Interviewer: The starting design is a nanobody against a DUF4258 domain-containing protein from Alcaligenaceae.

The target: MSDATMLRIIRQLAQDSCNVFVTSHAKKRMKQRRITLMQVLSCLRRGAIAERAHQDINGDWKCTMLYRWAGDEVSVAAALHRDNDGEWIAVVTVF

The nanobody: QGQLVESGGGLVQPGGSLRLSCADAGDDFIGSRLAWYRQAPGKERELVARINDFGAPKYADFVKGRFTISRDNAKSTLYLQMNSLKPEDTAMYYCARIYYDDSYREYWGQGTRVTVSA

The two are predicted to dock like this:
Amino acid sequence: MSDATMLRIIRQLAQDSCNVFVTSHAKKRMKQRRITLMQVLSCLRRGAIAERAHQDINGDWKCTMLYRWAGDEVSVAAALHRDNDGEWIAVVTVF
Amino acid sequence: QGQLVESGGGLVQPGGSLRLSCADAGDDFIGSRLAWYRQAPGKERELVARINDFGAPKYADFVKGRFTISRDNAKSTLYLQMNSLKPEDTAMYYCARIYYDDSYREYWGQGTRVTVSA
């Protein structure tokens, strides 16, 4: 999957926050770095790919997105997961 | 334990209301996507509603604003408020917990029956 294709899919899915799932690890990182859910959602909706799309060992497509606004910077490691009810975004970690 | 226990089903007239509950004794509740499914006799199981880990819901088209999914993480309980019930809502209702961390896991309840008839 190309970076452009993955970015399009992430942006489409993230328009509805119900398609986003924040893992327990990512929640811990958000607390440590004082990153809010709105910053994560903004990164998925308006950010750019900072690390190229790749498949992990389990076959899930992953990338890192970056969003800069008003001096703030948030990076989100995202994975695309497909189940019987459709596709959704797992936020694996944040920086 | 990942034991899910549904309750709140019953017999109700068209236009009536029921509130379904799903108690989860497992430690994974907060980190999970939660869902309600239903299955009418002779039909395939279908998604009714789901709610993600931070409370964002999604509903099947047939719900049309009649049902509300919610979660209470302090009580490890998933809810489905069903209003304006119709005979076609008659089904066995199941809660499901979907966990994604290192691996994908699904847990299902035994179901609670909802019957809507005059």
């Amino acid at each position: 999957m190309s970076d452009a294709t993955m970015l399009r899919i992430i942006r489409q899915l993230a328009q509805d926050s119900c398609n986003v799932f924040v893992t327990s690890h990512a929640k811990k990182r958000m607390k440590q770095r004082r990153i809010t859910l709105m910053q994560v959602l903004s990164c998925l909706r308006r950010g750019a790919i900072a690390e190229r799309a790749h498949q992990d060992i389990n076959g899930d497509w992953k990338c890192t997105m970056l969003y800069r606004w008003a001096g703030d910077e948030v990076s989100v490691a995202a994975a695309l997961h497909r189940d019987n009810d459709g596709e959704w975004i797992a936020v694996v970690t944040v920086f | 334990q990942g034991q899910l226990v549904e309750s709140g089903g019953g017999l109700v007239q068209p236009g009536g209301s029921l509130r379904l509950s799903c108690a989860d004794a497992g430690d994974d509740f907060i980190g999970s996507r939660l869902a309600w499914y239903r299955q009418a006799p002779g039909k395939e199981r279908e998604l009714v509603a789901r709610i993600n880990d931070f409370g964002a819901p999604k509903y099947a088209d047939f719900v049309k604003g009649r049902f509300t999914i919610s979660r209470d993480n302090a009580k490890s309980t998933l809810y489905l408020q069903m209003n304006s019930l119709k005979p076609e809502d008659t089904a066995m209702y199941y809660c499901a917990r979907i966990y994604y961390d290192d691996s994908y896991r699904e847990y299902w309840g035994q179901g609670t029956r909802v019957t809507v008839s005059a």

How does it sit?

Designer: Every structure and outcome here is computed, with nothing measured. Numbering is sequential along each chain, not an antibody scheme. The binder's CDR2 lies along target residues Ser17 to Val22, also reaching Lys27 and Leu37. Arg33 in CDR1 and Tyr100 in CDR3 rest on the target's Phe21 and Trp88, while framework residues Tyr37 and Leu47 meet target Asp85.

Interviewer: Which binds more strongly, the start or a mutant with D102G and Y104D?

Designer: The start is predicted to be stronger, so it stays. Binder position 102 only grazes target Asn58 either way. Tyr104, however, lies against target His81, whereas Asp104 finds no lasting partner. Losing that ring is the likelier cost, though the mutations come together.

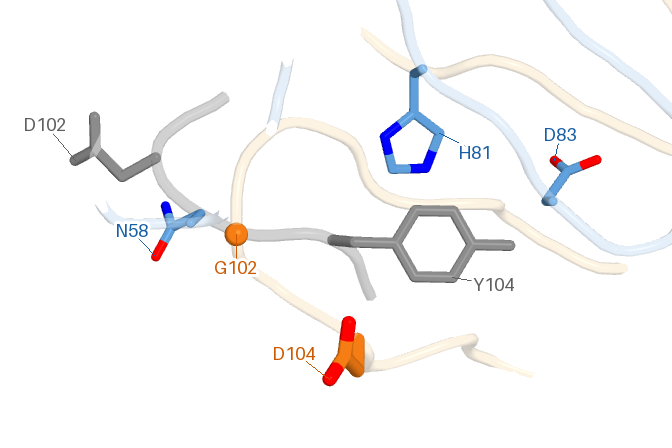
Y104D and D102G, with old side chains gray, new ones orange, and target Asn58, His81 and Asp83 blue. Dashes in these pictures mark polar contacts in a single prediction; only those that persist from model to model count as bonds in the text.

Interviewer: Is R33F an improvement over the start?

Designer: Yes, a predicted improvement, and it becomes the best design so far. The binder gives up a salt bridge to target Asp83, but Phe33 still sits against target Phe21 and Trp88. Those aromatic rings probably suit a nonpolar neighbor better than a charged one. Binder Lys58 also gains a hydrogen bond to target Asn19.

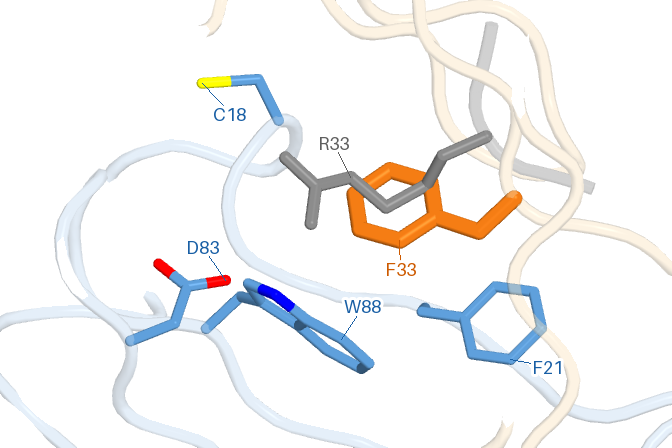
R33F beside target Phe21, Asp83 and Trp88.

Interviewer: Does adding R50D and F54R improve binding?

Designer: No, predicted binding declines sharply. Binder Phe54 nestles among target Ser17, Val20, Val22 and Leu37, while Arg54 holds on to nothing. Binder position 50 trades its hydrogen bond to target Asn19 for a salt bridge to target Arg34, and the nanobody sits differently. A charge plausibly fits that largely nonpolar patch poorly, but either mutation could be responsible.

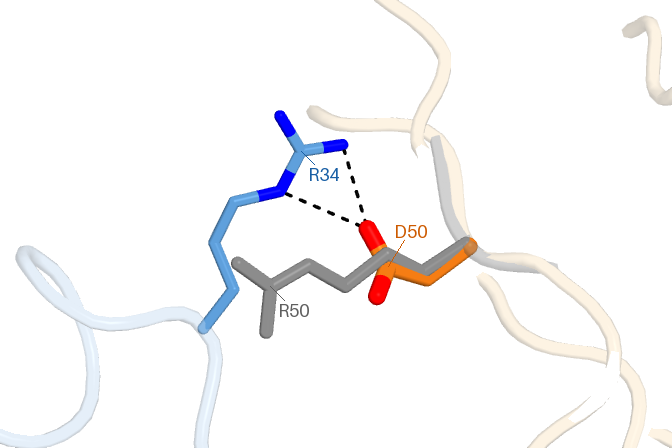
R50D near target Arg34, with the old binder laid onto the new pose.

Interviewer: Do I30S and F33L leave binding intact?

Designer: Yes, and they are predicted to improve it, so both carry forward. Leu33 keeps the packing against target Phe21 and Trp88, so a ring seems unnecessary there. Ser30 brushes target Lys27, where Ile30 has no stable contact. Binder Asp28 gains a hydrogen bond to target Ser24, while Tyr100 leaves target His81. Neither mutation can take sole credit.

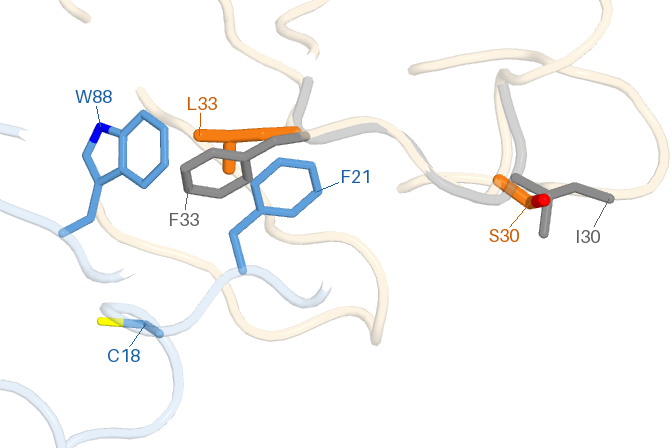
F33L and I30S, with target Cys18, Phe21 and Trp88.

Interviewer: How does N52L rank against the best design so far?

Designer: Its predicted binding is far weaker. Binder Asn52 hydrogen-bonds to the target backbone at Ser17 and Val20, and with leucine there the nanobody cannot be placed reliably. Leucine is similar in size but lacks the side-chain amide, which suggests those bonds anchor CDR2.

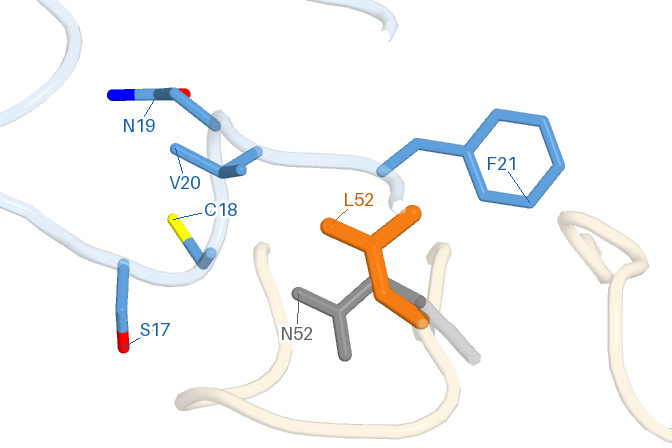
N52L laid onto the earlier design's pose, beside target Ser17 through Phe21.

Interviewer: Is D53I a step forward?

Designer: No, it is a large step backward in predicted binding. Binder Asp53 packs against target Phe21, Val22 and Lys27, hydrogen-bonds to the Val22 backbone and forms a salt bridge with Lys27. Isoleucine can supply neither polar interaction, which may be why the mutant has no dependable placement.

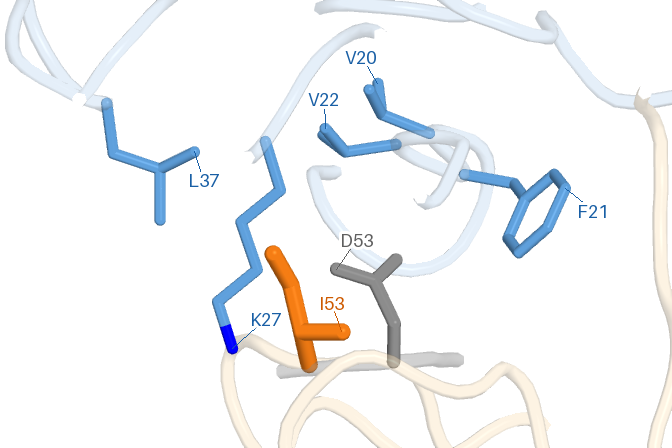
D53I beside target Phe21, Val22 and Lys27.

Interviewer: With D28H and P57Y, has binding improved?

Designer: No, computed binding falls steeply. His28 loses the hydrogen bond that Asp28 makes to target Ser24. Binder position 57 skims target Cys18 as either residue, and Asn52 gains packing on target Phe21. These modest changes don't fully explain the drop; the proline may help shape CDR2.

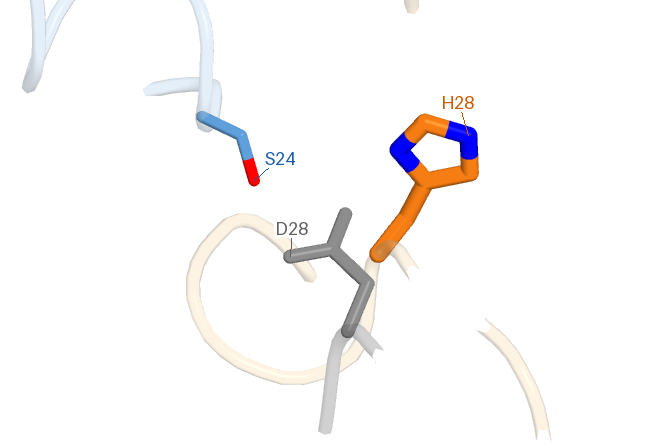
D28H beside target Ser24.

Interviewer: Does binding hold up under R50Q and K58R?

Designer: No, it is predicted to suffer badly. Arg58 preserves the lysine's contacts with target Cys18 and Asn19. But Arg50 hydrogen-bonds to target Asn19 and leans on target Trp88, while the shorter Gln50 merely grazes Cys18. Binder Phe54 also slips off target Val20. Losing arginine's reach at position 50 looks the likelier cause.

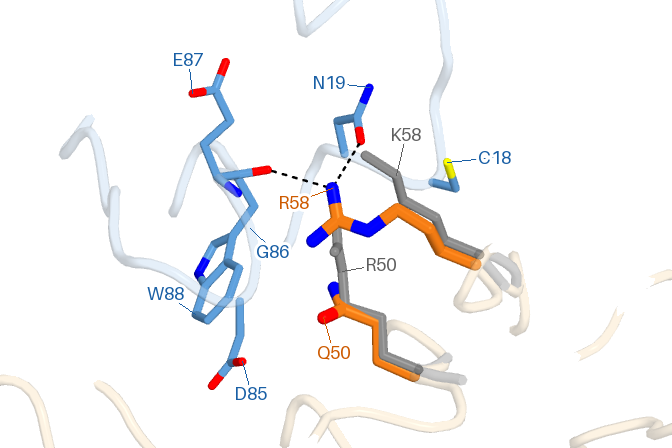
K58R and R50Q, with target Cys18, Asn19 and Trp88.

Interviewer: Which is stronger, the best design so far or its mutant with R50H and K58Y?

Designer: The best design so far, by a wide predicted margin. Its Arg50 and Lys58 both hydrogen-bond to target Asn19, and pack against target Trp88 and Cys18 respectively. Rings may be poor substitutes for these flexible, positive side chains, but the mutant's position is too uncertain to read contacts from.

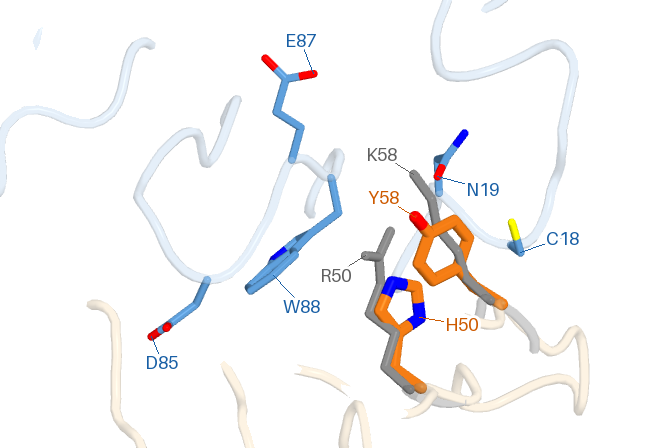
R50H and K58Y, with target Cys18, Asn19 and Trp88.

Interviewer: Is L33P with D53A an improvement?

Designer: No, it is predicted to be much worse, with no convincing fit. Ala53 cannot reproduce aspartate's bonds to target Lys27 and the Val22 backbone. Proline may also distort the binder's backbone where Leu33 meets target Phe21 and Trp88. The effects can't be separated.

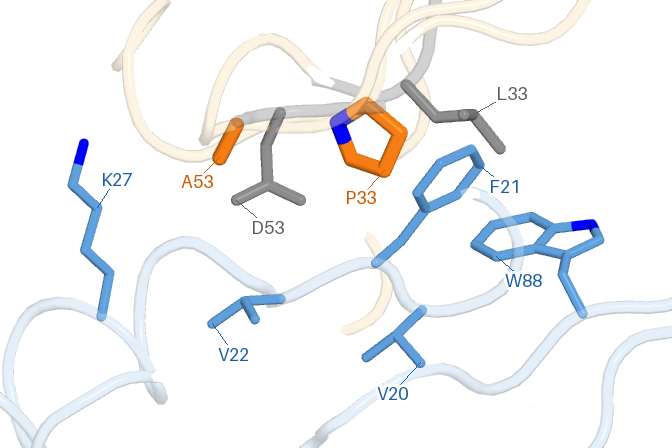
D53A and L33P, with target Phe21, Val22, Lys27 and Trp88.

Interviewer: Does L33Y bind better than the best design so far?

Designer: No, modelled binding declines. Tyr33 touches target Phe21 and Trp88 just as leucine does, so the contacts don't explain it. Perhaps the spot prefers something compact and wholly nonpolar.

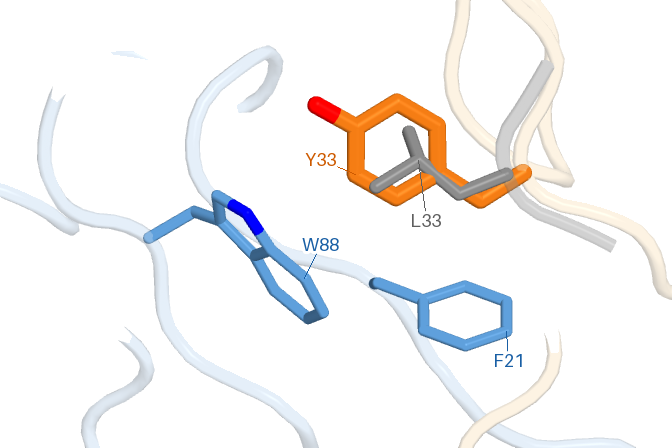
L33Y beside target Phe21 and Trp88.

Interviewer: Do Y99V and S103L preserve binding?

Designer: Yes, and predicted binding improves, making this the best design so far. Val99 gives up the tyrosine's faint touch on target Phe21. Ser103 only brushes target Asn58, whereas Leu103 makes a nonpolar contact with target Ile57. Binder Tyr100 regains target His81, and the backbone of binder Asp102 hydrogen-bonds to Asn58. Together the mutations may seat CDR3 better.

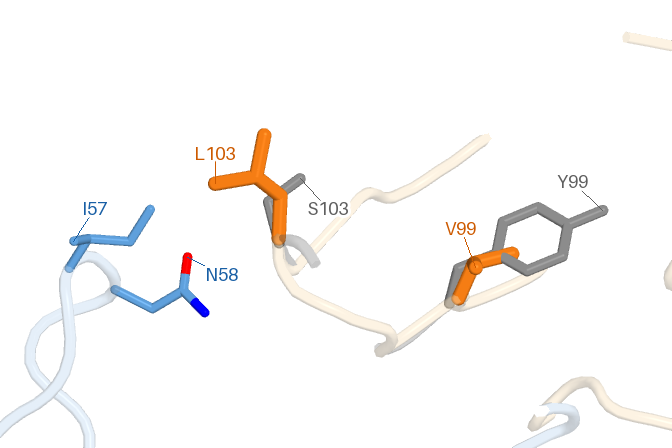
S103L and Y99V, with target Ile57 and Asn58.

Interviewer: How does R50K with N52D rank against that design?

Designer: Far below it in predicted binding, and the mutant has no trustworthy docking. Beforehand, Arg50 rests on target Trp88 and Asn52 bonds to the target backbone at Ser17 and Val20. Aspartate keeps asparagine's shape but, like leucine, lacks its hydrogen-bond donor. That could explain the loss, though the lysine may contribute.

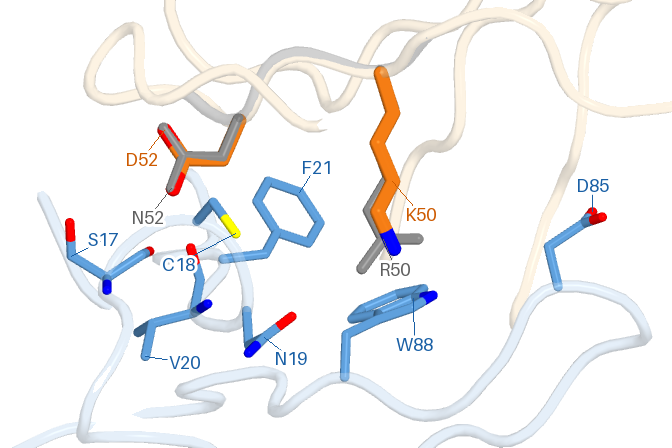
R50K and N52D laid onto the earlier design's pose, with target Ser17, Val20 and Trp88.

Interviewer: Is I98F an improvement?

Designer: No, it is predicted to be on par, so Ile98 stays. Isoleucine packs against target Trp88, while phenylalanine only skims target Phe21. New packing of binder Tyr37 on target Asp85, and binder Tyr100 on target Val92, may compensate.

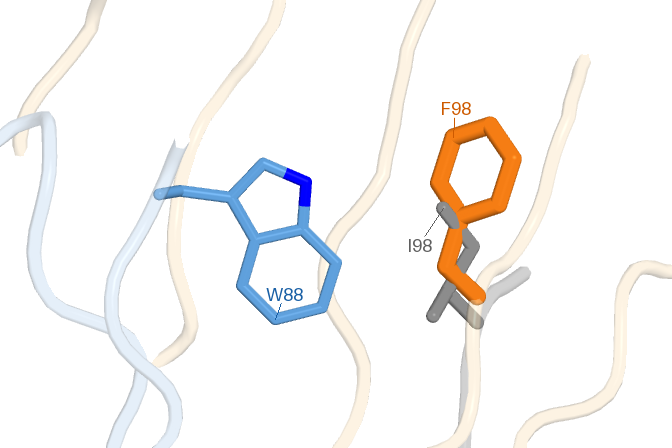
I98F beside target Trp88.

Interviewer: Does binding improve with L103G and Y104F?

Designer: Yes, predicted binding improves, and both are kept. Gly103 gives up the packing on target Ile57 and just grazes target Asp56 and Asn58. Tyr104 touches target His81 and Trp88, with a backbone hydrogen bond to Asn58. Phe104 loses that bond but extends the packing to target Phe21, Asp60, Ala79, Leu80 and Ala90. Plausibly, shedding the hydroxyl lets the ring settle into this largely nonpolar patch, helped by a flexible glycine.

Elsewhere, binder Arg45 gains a salt bridge to target Asp85, Tyr37 shifts its hydrogen bond to that residue's backbone, and the Ser30 backbone bonds to target Lys27. Binder Leu47 and Phe54 lose touch with target Asp85 and Val20 respectively.

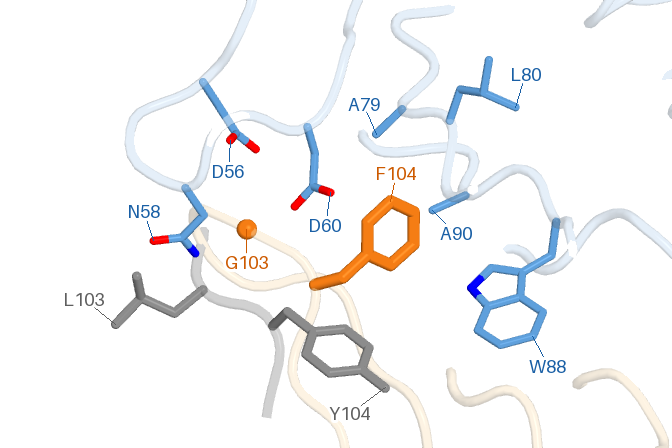
Y104F and L103G, with target Asn58, Asp60, Ala79, Leu80, Trp88 and Ala90.

Interviewer: Do Y100N and F104Y leave binding intact?

Designer: No, they impair predicted binding. Tyr100 hydrogen-bonds to target Asp56 and lies against target Lys62, Ala79, Ala90 and Val92; Asn100 retains only Ala90. Tyr104 keeps only target His81, now with a hydrogen bond. The bonds just gained by binder Ser30, Tyr37 and Arg45 disappear. Binder Arg50 and Asp101 find the target backbone at Cys18 and Ser24, but that apparently cannot offset the lost aromatic packing.

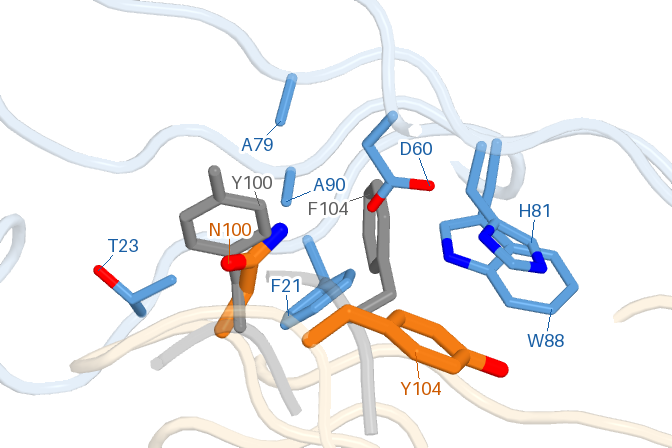
F104Y and Y100N, with target Phe21, Ala79, His81, Trp88 and Ala90.

Interviewer: Which binds more strongly, D53W or the best design so far?

Designer: The best design so far is predicted to be much stronger. Trp53 still touches target Val22 and Lys27, but loses the backbone hydrogen bond, the salt bridge and the contact with target Phe21. Binder Phe54 leaves Val22, and Tyr37 and Arg45 lose their bonds to target Asp85, though Arg50 gains packing on target Trp88. As with isoleucine, bulk seems no substitute for aspartate's polar bonds.

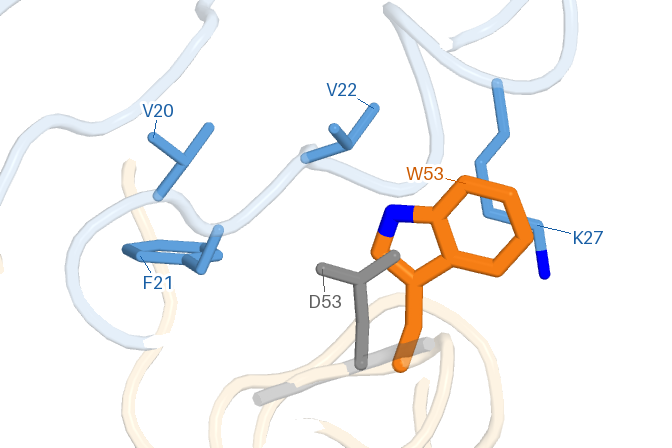
D53W beside target Phe21, Val22 and Lys27.

Interviewer: Which design comes out best overall?

Designer: The one carrying I30S, R33L, Y99V, S103G and Y104F relative to the start. It is predicted to bind far better than the start, with a confidently modelled interface.

Its sequence: QGQLVESGGGLVQPGGSLRLSCADAGDDFSGSLLAWYRQAPGKERELVARINDFGAPKYADFVKGRFTISRDNAKSTLYLQMNSLKPEDTAMYYCARIVYDDGFREYWGQGTRVTVSA

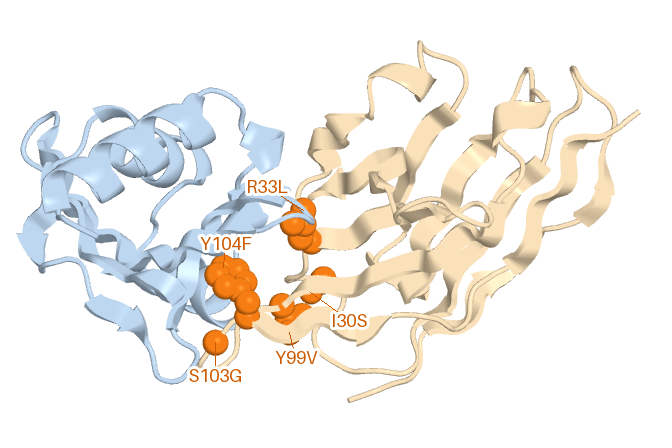
The whole final complex, target pale blue and binder pale orange, with side chains that differ from the start as orange spheres.

Interviewer: So what does this target want from a binder?

Designer: The predictions favor precise polar contacts in CDR2: Asn52 on the target backbone at Ser17 and Val20, and Asp53 on the Val22 backbone and Lys27. They also favor keeping the binder's long, positive Arg50 and nonpolar Phe54, though that evidence comes from paired mutations.

Around target Phe21 and Trp88, they favor nonpolar side chains: a compact Leu33, and Phe104 next to Gly103, with aromatic Tyr100 covering target Ala79, Ala90 and Val92 nearby.

They disfavor arginine or tyrosine at binder position 33, hydrophobic replacements at 52 or 53, and replacing Asp28 and Pro57 together with rings. Mutants that trade the ring at 100 or 104 for a small polar side chain also fall behind, each alongside another mutation.